Designing a minibinder against the regulatory protein MerR

The starting design is a helical minibinder of 63 residues, modelled with its second and fourth helices lying against the regulatory protein MerR from Actinomycetes. Every structure and outcome here is a computer prediction, and none has been measured.

Target sequence: MAVDKLDDEDYPAWTMGQAADALDVQPAFLRSLDAAEVVQAHRSSGGHRRYSRRQLRLAARVRELFDDGMTLAAAERIVRLEDELAASRAENADLRRRLGEQAESTETERED

Starting binder sequence: PSAEEMMAILKADPRLMRQFQEFYRKAMASVPEEEVEGMSEAAGQQLLAEFMYDFLRMHGVIQ

Backbone model:
Amino acid sequence: MAVDKLDDEDYPAWTMGQAADALDVQPAFLRSLDAAEVVQAHRSSGGHRRYSRRQLRLAARVRELFDDGMTLAAAERIVRLEDELAASRAENADLRRRLGEQAESTETERED
Amino acid sequence: PSAEEMMAILKADPRLMRQFQEFYRKAMASVPEEEVEGMSEAAGQQLLAEFMYDFLRMHGVIQ
Repeated sequence: MAVDKLDDEDYPAWTMGQAADALDVQPAFLRSLDAAEVVQAHRSSGGHRRYSRRQLRLAARVRELFDDGMTLAAAERIVRLEDELAASRAENADLRRRLGEQAESTETERED
Repeated sequence: PSAEEMMAILKADPRLMRQFQEFYRKAMASVPEEEVEGMSEAAGQQLLAEFMYDFLRMHGVIQ
């Protein structure tokens, strides 16, 4: 059983230091995204900032868009569109897989 | 741009300065109190510069 299928990408597993290291950014950048309400860290029971895998992906993408010269407004719009496209592609792939399974079931029944 | 240049941009625009002050207040609230108490003048100036840079980039004021 693959443990990664049980992982919640919204689970806040990463500390601020781990997130900054993973993204190769200064901690100040993550604080800036929080202050701008673009990526708002969760708080652990001890009050420490925690980031989810989804938040790391968002922060990384926003950083890339800022490096490309985008404003915050443009970056947020682009990320939203990218998320919508990814969701549509995932749905398309799922539909194609189910259609392939139907075709396989139909072929098996004909051969019998 | 330098910290001096970024501060000059903020000083020239009172509305932008007020927005930056609120952004800065929120950003500094996330810094642990013990870290702030132990912060050198140079480290504080570097952090301020980093927040100014992020803020001005986010608002399209600088590249």

On the binder's second helix, F23 rests against the target's S32 and A35, K26 touches A35 and forms a salt bridge with E37, and S30 hydrogen-bonds to R31 and R49. Binder V31, in the following loop, leans on target R31. On the fourth helix, E50 and F51 cover the target's A28, with F51 also reaching R31. Binder D54 hydrogen-bonds to target S32, R57 reaches F66 and G69, and M58 nestles among S32, L33, A36, F66 and L72.

Substitutions always refer to the binder. Each mutant is built on, and compared with, the best design so far, called the parent.

We begin with A3→L + Q21→R + Q46→R, at positions that have no steady contact with the target. According to the prediction, this mutant binds far worse than the parent. The model cannot place it reliably, and the contacts do not explain why. Positions away from the interface evidently can matter.

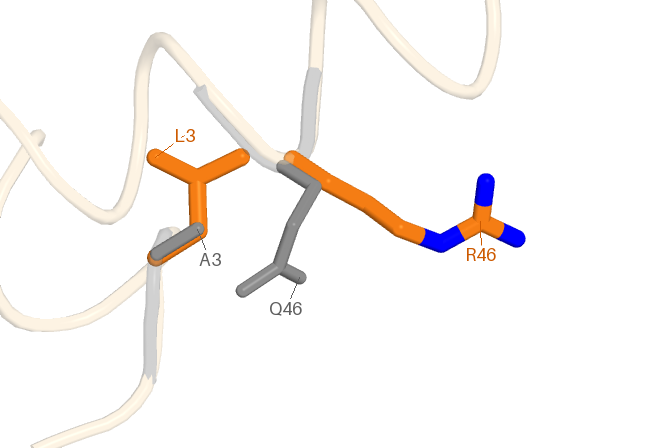
Q46→R and A3→L overlaid on the parent's pose, with old side chains gray and new ones orange; target residues, blue in these close-ups, are too distant to be drawn. In every panel, a dashed line is a polar contact in that particular model; some don't hold up in repeat predictions, and the text doesn't count them.

Now take A3→K + S30→E + D54→W + R57→V. A3 is off the interface, S30 hydrogen-bonds to the target's R31 and R49, D54 to S32, and R57 to the backbone of F66. The model suggests that affinity ends up higher than before, so this mutant becomes the parent. Binder E30 forms salt bridges with target R43 and R49 and keeps a backbone hydrogen bond with R31. W54 spreads across F29, S32, R63 and F66, V57 touches F66, and K3 makes no lasting contact. An acid suits a cluster of arginines, and a broad ring suits an aromatic patch, so both plausibly help, although this mutant cannot separate their effects.

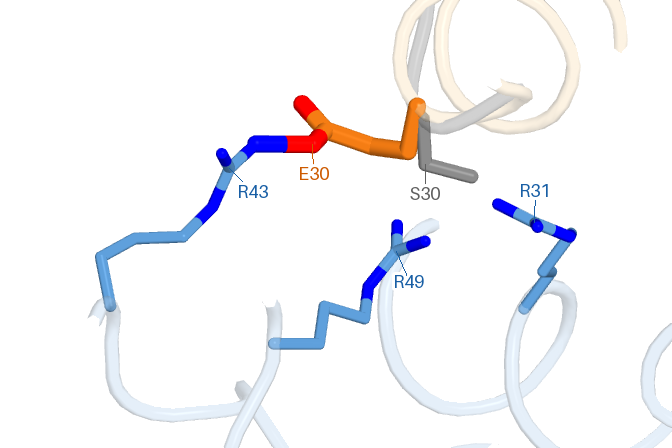
S30→E with target residues R31, R43 and R49.

Y24→N replaces a tyrosine on the second helix that has no stable contact with the target. The prediction is a better binder, and N24 is carried forward. The asparagine does not engage the target either, so the gain belongs to this substitution but has no explanation in the contacts.

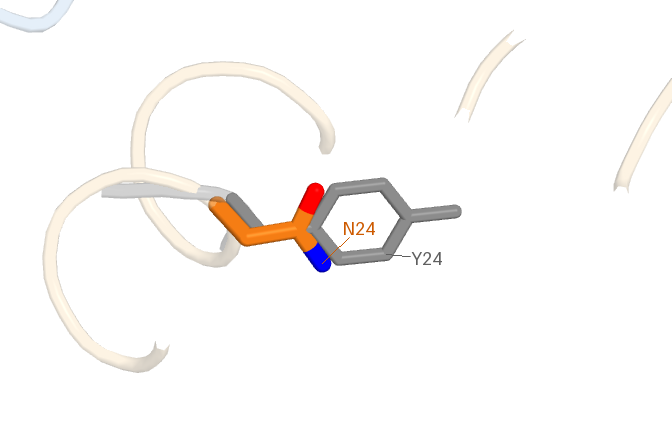
Y24→N, with no target residue near enough to draw.

In E50→Y + F51→V + V57→A, the old residues touch the target at A28 (E50), A28 and R31 (F51), and F66 (V57). Scored against the target, the mutant shows a large loss in predicted affinity. No dependable pose emerges. Shrinking two nonpolar side chains may leave gaps at the interface, though the tyrosine could also be responsible.

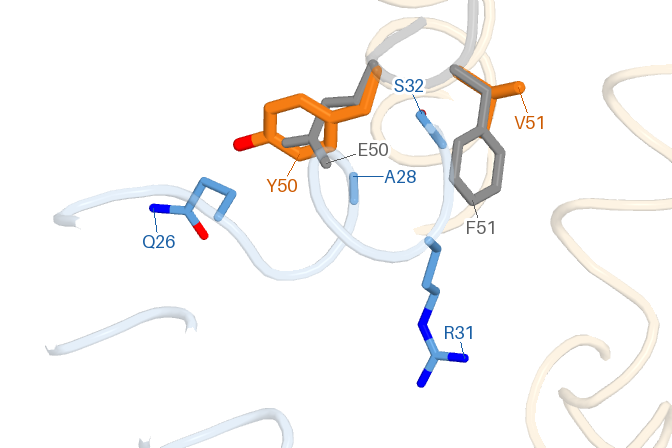
E50→Y and F51→V laid onto the parent's pose, with target Q26, A28, R31 and S32.

K26→I + E50→F + F51→Q changes the lysine paired with target E37 and both residues covering A28. In the model, the binder bearing them falls far short of the parent. Its position on the target becomes uncertain. Isoleucine cannot make the salt bridge, and glutamine puts a polar amide where a ring lay, so there are several possible causes.

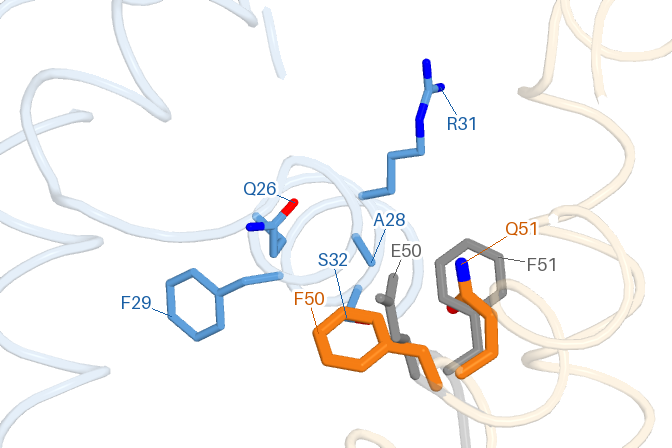
E50→F and F51→Q on the parent's pose, beside target Q26, A28, F29, R31 and S32.

E33→K reverses a charge on the third helix, where the glutamate makes no persistent contact. This mutant is predicted to bind about as well as the parent, which is retained. The lysine also stays clear of the target, probably the reason either charge is tolerated.

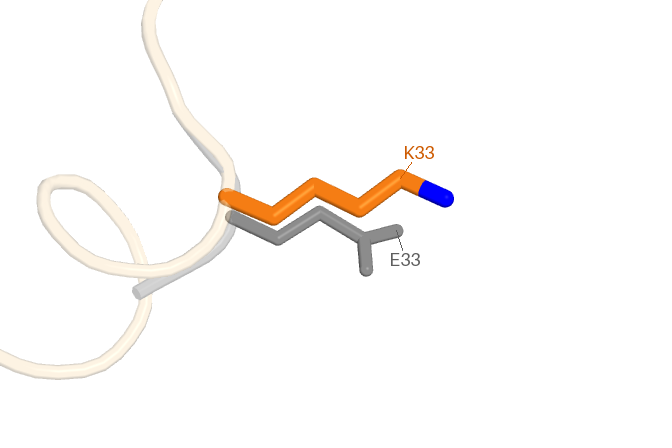
E33→K, with no target residue within drawing range.

Q19→E + G44→K + Q45→E puts charges at three positions with no steady hold on the target. The model suggests that this raises affinity, and the mutant becomes the parent. None of the new residues gains a lasting contact. Replacing a helical glycine often stabilizes a helix, which might help here, but that is conjecture and the credit stays with the group.

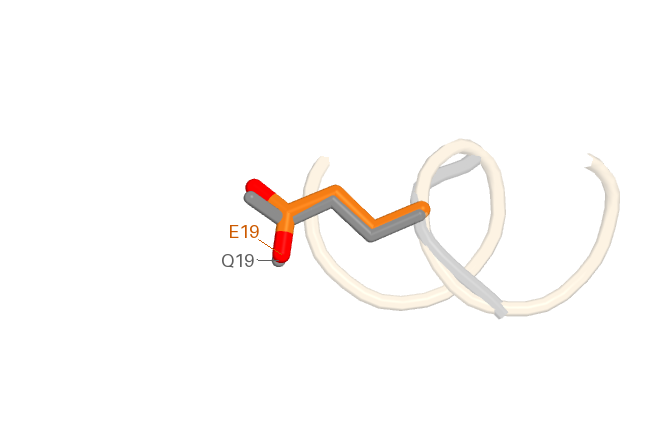
Q19→E, with no target residue close enough to show.

Consider E30→G + E35→T + E50→R + W54→Y. Binder E30 pairs with target R43 and R49, E35 grazes R31, E50 touches A28, and W54 covers the patch around F29 and F66. The computed result is a much worse binder, for which the model finds no convincing placement. Glycine forfeits the salt bridges, tyrosine offers less ring surface than tryptophan, and arginine adds positive charge facing an arginine-rich site. Any of these could contribute.

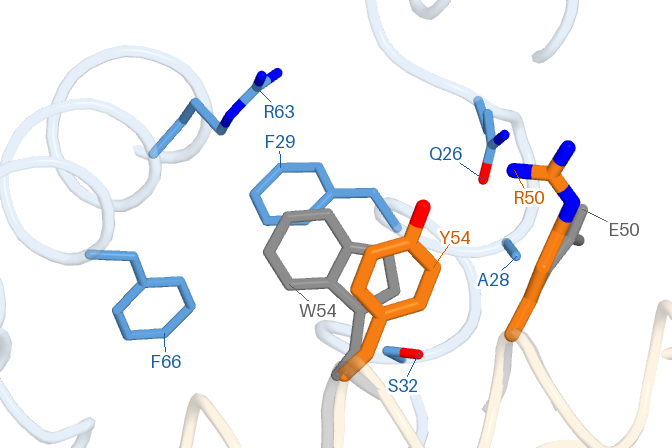
W54→Y and E50→R superimposed on the parent's pose, with target Q26, A28, F29, S32, R63 and F66.

L47→Y + F51→L + M58→Q runs along the fourth helix. L47 only brushes target A28, F51 lies on A28 and R31, and M58 sits among L33, A36, F66 and L72. The mutant shows a steep drop in predicted affinity and has no reliable pose. Glutamine is close to methionine in size, but its amide needs hydrogen-bond partners that this oily pocket is unlikely to supply. The other two substitutions may share the blame.

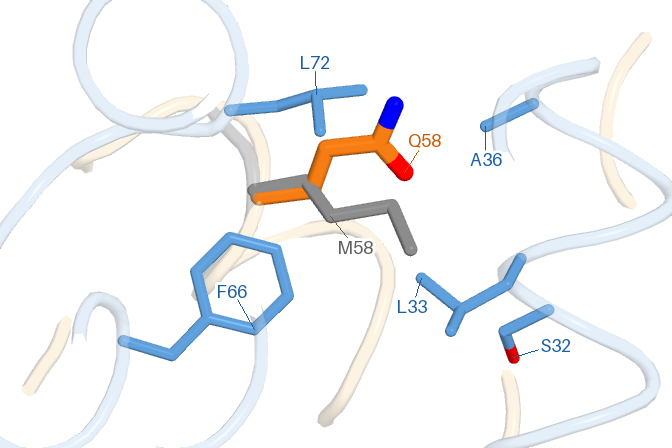
M58→Q placed on the parent's pose, among target S32, L33, A36, F66 and L72.

F23→H alters the ring that rests on target S32 and A35. The binder bearing it underperforms the parent by a wide margin in the prediction. H23 still touches both residues and even adds a hydrogen bond to S32. Elsewhere, binder E50 picks up target Q26, while W54 loses S32. The smaller, polar ring may fit less well and disturb nearby packing. A new hydrogen bond is no guarantee of a better interface.

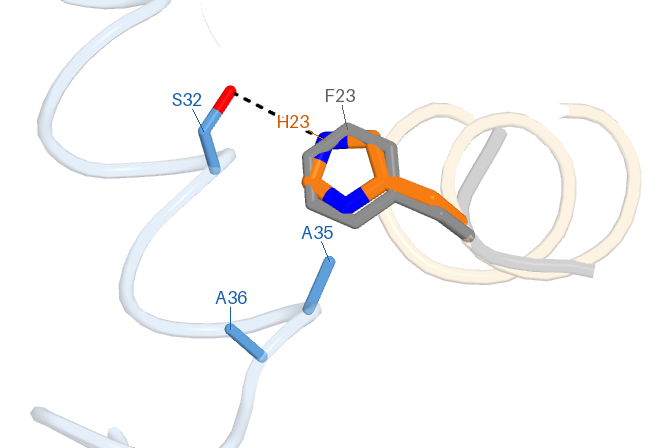
F23→H with target S32, A35 and A36.

E35→D + E50→N + F51→Y makes fairly conservative changes to residues near the target's R31 (E35), A28 (E50), or both (F51). According to the prediction, binding is far worse than the parent's, and the model cannot settle on a pose. There may be no room for a hydroxyl at position 51, or the acid at 50 may matter. These two have only been changed together with other positions, so we cannot tell.

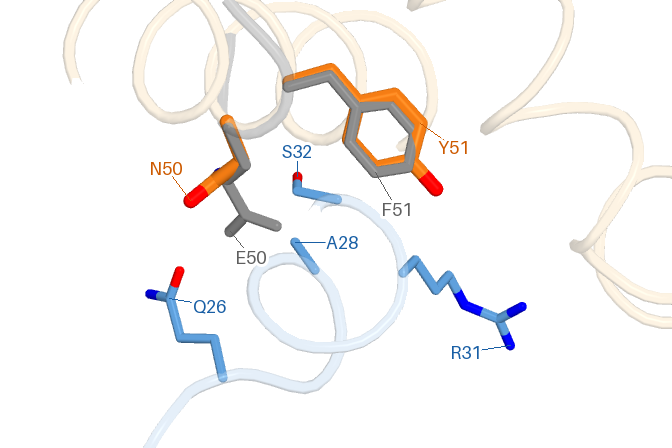
F51→Y and E50→N overlaid on the parent's pose, with target Q26, A28, R31 and S32.

E30→D + A42→G + W54→F trims the acid that reaches target R43 and R49, an alanine off the interface, and the ring over F29, S32, R63 and F66. The model puts affinity much lower than before and offers no trustworthy pose. Phenylalanine may cover too little of the patch, the shorter acid may sit differently, and glycine may loosen the fourth helix.

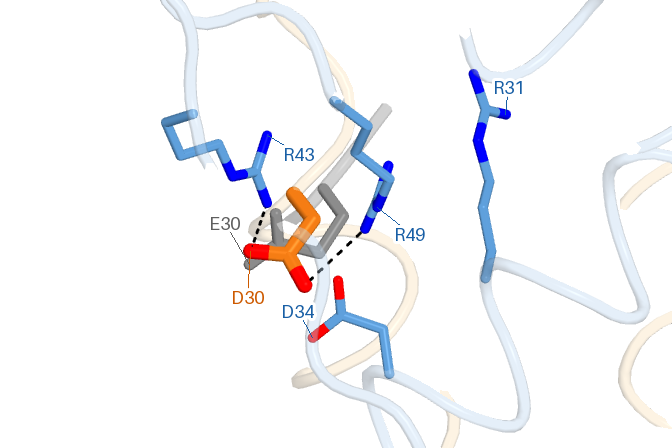
E30→D with target R31, D34, R43 and R49.

K26→R keeps the positive charge of a residue that touches target A35 and pairs with E37. The prediction is essentially no change in binding, so K26 stays. The arginine gives up the salt bridge, but still lies against A35 and now hydrogen-bonds to its backbone. One polar interaction seems to compensate for the other.

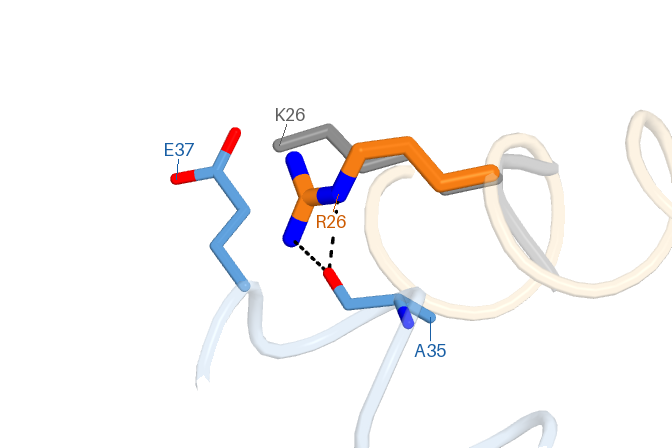
K26→R with target A35 and E37.

In Q21→M + E30→D + W54→N + V57→R, Q21 is off the interface, E30 holds the target's arginines, and W54 and V57 both touch F66. This mutant scores as a large loss in predicted affinity. D30 forms salt bridges with target R31, R43 and R49, so the shorter acid can reach them, and binder A27 gains a backbone hydrogen bond with R31. M21 makes no steady contact, and R57 hydrogen-bonds to the F66 backbone. N54, however, engages only S32, and binder M58 loses its side-chain contact with L72. The reduced nonpolar packing is the likeliest cause, though it is not isolated.

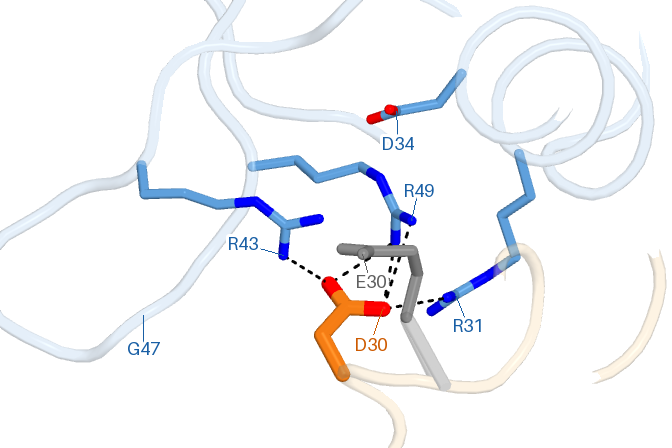
E30→D with target R31, D34, R43, G47 and R49.

F23→Y + E30→D + F51→L + W54→F changes the rings lying on target A35, A28 and F66 respectively, along with the acid facing R43 and R49. The binder bearing them is predicted to do far worse than the parent, and its placement is unreliable. Each substitution stays within a broad chemical class, which suggests that shape matters as well as class.

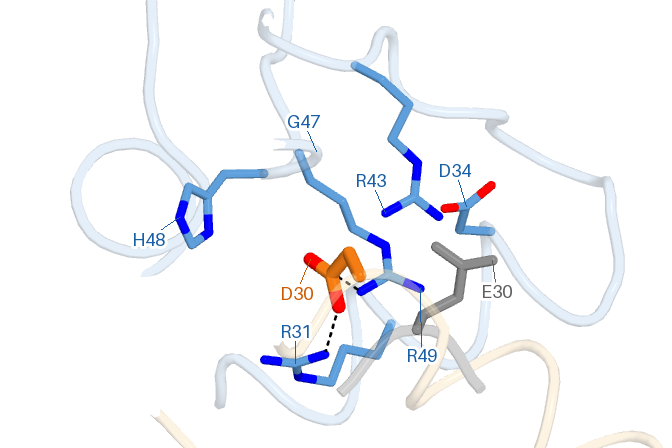
E30→D with target R31, D34, R43, G47, H48 and R49.

F23→M puts a flexible nonpolar chain in place of the ring on target S32 and A35. According to the prediction, this mutant binds far worse than the parent, with no credible pose. Hydrophobicity alone appears insufficient. Together with the histidine result, this points to a need for a flat, fully nonpolar ring.

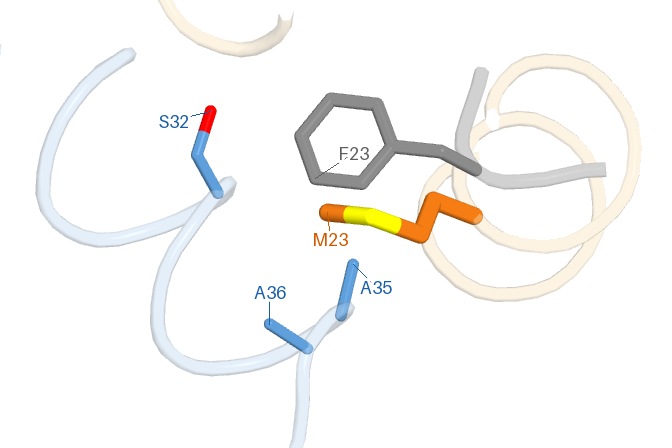
F23→M with target S32, A35 and A36.

E30→W replaces the glutamate that pairs with target R43 and R49 but also sits near the like-charged D34. The model suggests that affinity is lower than before, and the parent stands. W30 touches target M16, R31, D34, A41 and R49 and hydrogen-bonds to D34. This broader contact apparently does not repay the lost salt bridges.

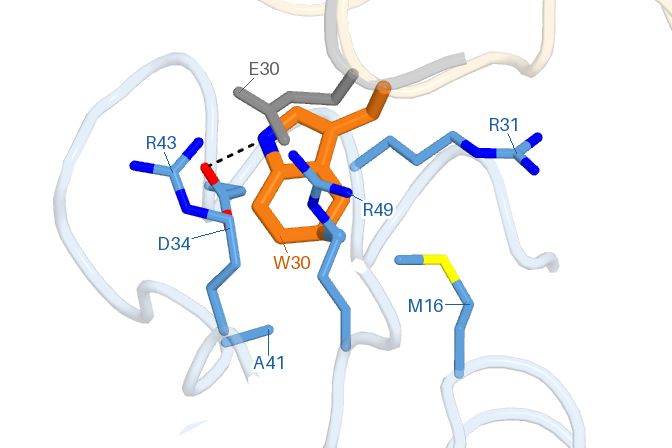
E30→W with target M16, R31, D34, A41, R43 and R49.

The best design overall carries A3→K + Q19→E + Y24→N + S30→E + G44→K + Q45→E + D54→W + R57→V. It is predicted to bind far better than the start, with a confidently modelled interface in which the binder's terminal Q63 also touches target G69.

Final binder sequence: PSKEEMMAILKADPRLMREFQEFNRKAMAEVPEEEVEGMSEAAKEQLLAEFMYWFLVMHGVIQ

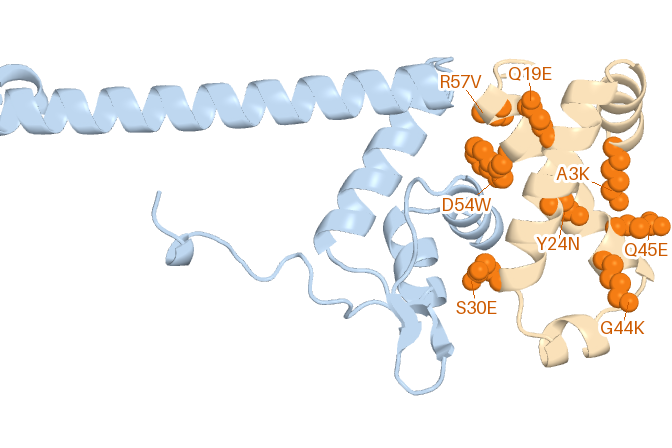
The final complex, with the target pale blue, the binder pale orange, and side chains that differ from the start as orange spheres.

The predictions favor a binder that combines nonpolar packing with a well-placed acid. Single substitutions give the firmest evidence: binder position 23 prefers phenylalanine over the target's S32 and A35, position 30 prefers glutamate to tryptophan beside R43 and R49, and position 26 accepts lysine or arginine near A35 and E37.

Combined substitutions give more tentative support to tryptophan at 54 over the target's F29, R63 and F66, valine at 57 against F66, methionine at 58 in the pocket around L33 and L72, and E50 with F51 over A28. The predictions argue against shrinking these nonpolar side chains, making them polar, or giving up the charge at 30. They also favor attention to positions outside the interface, where substitutions move modelled binding in both directions.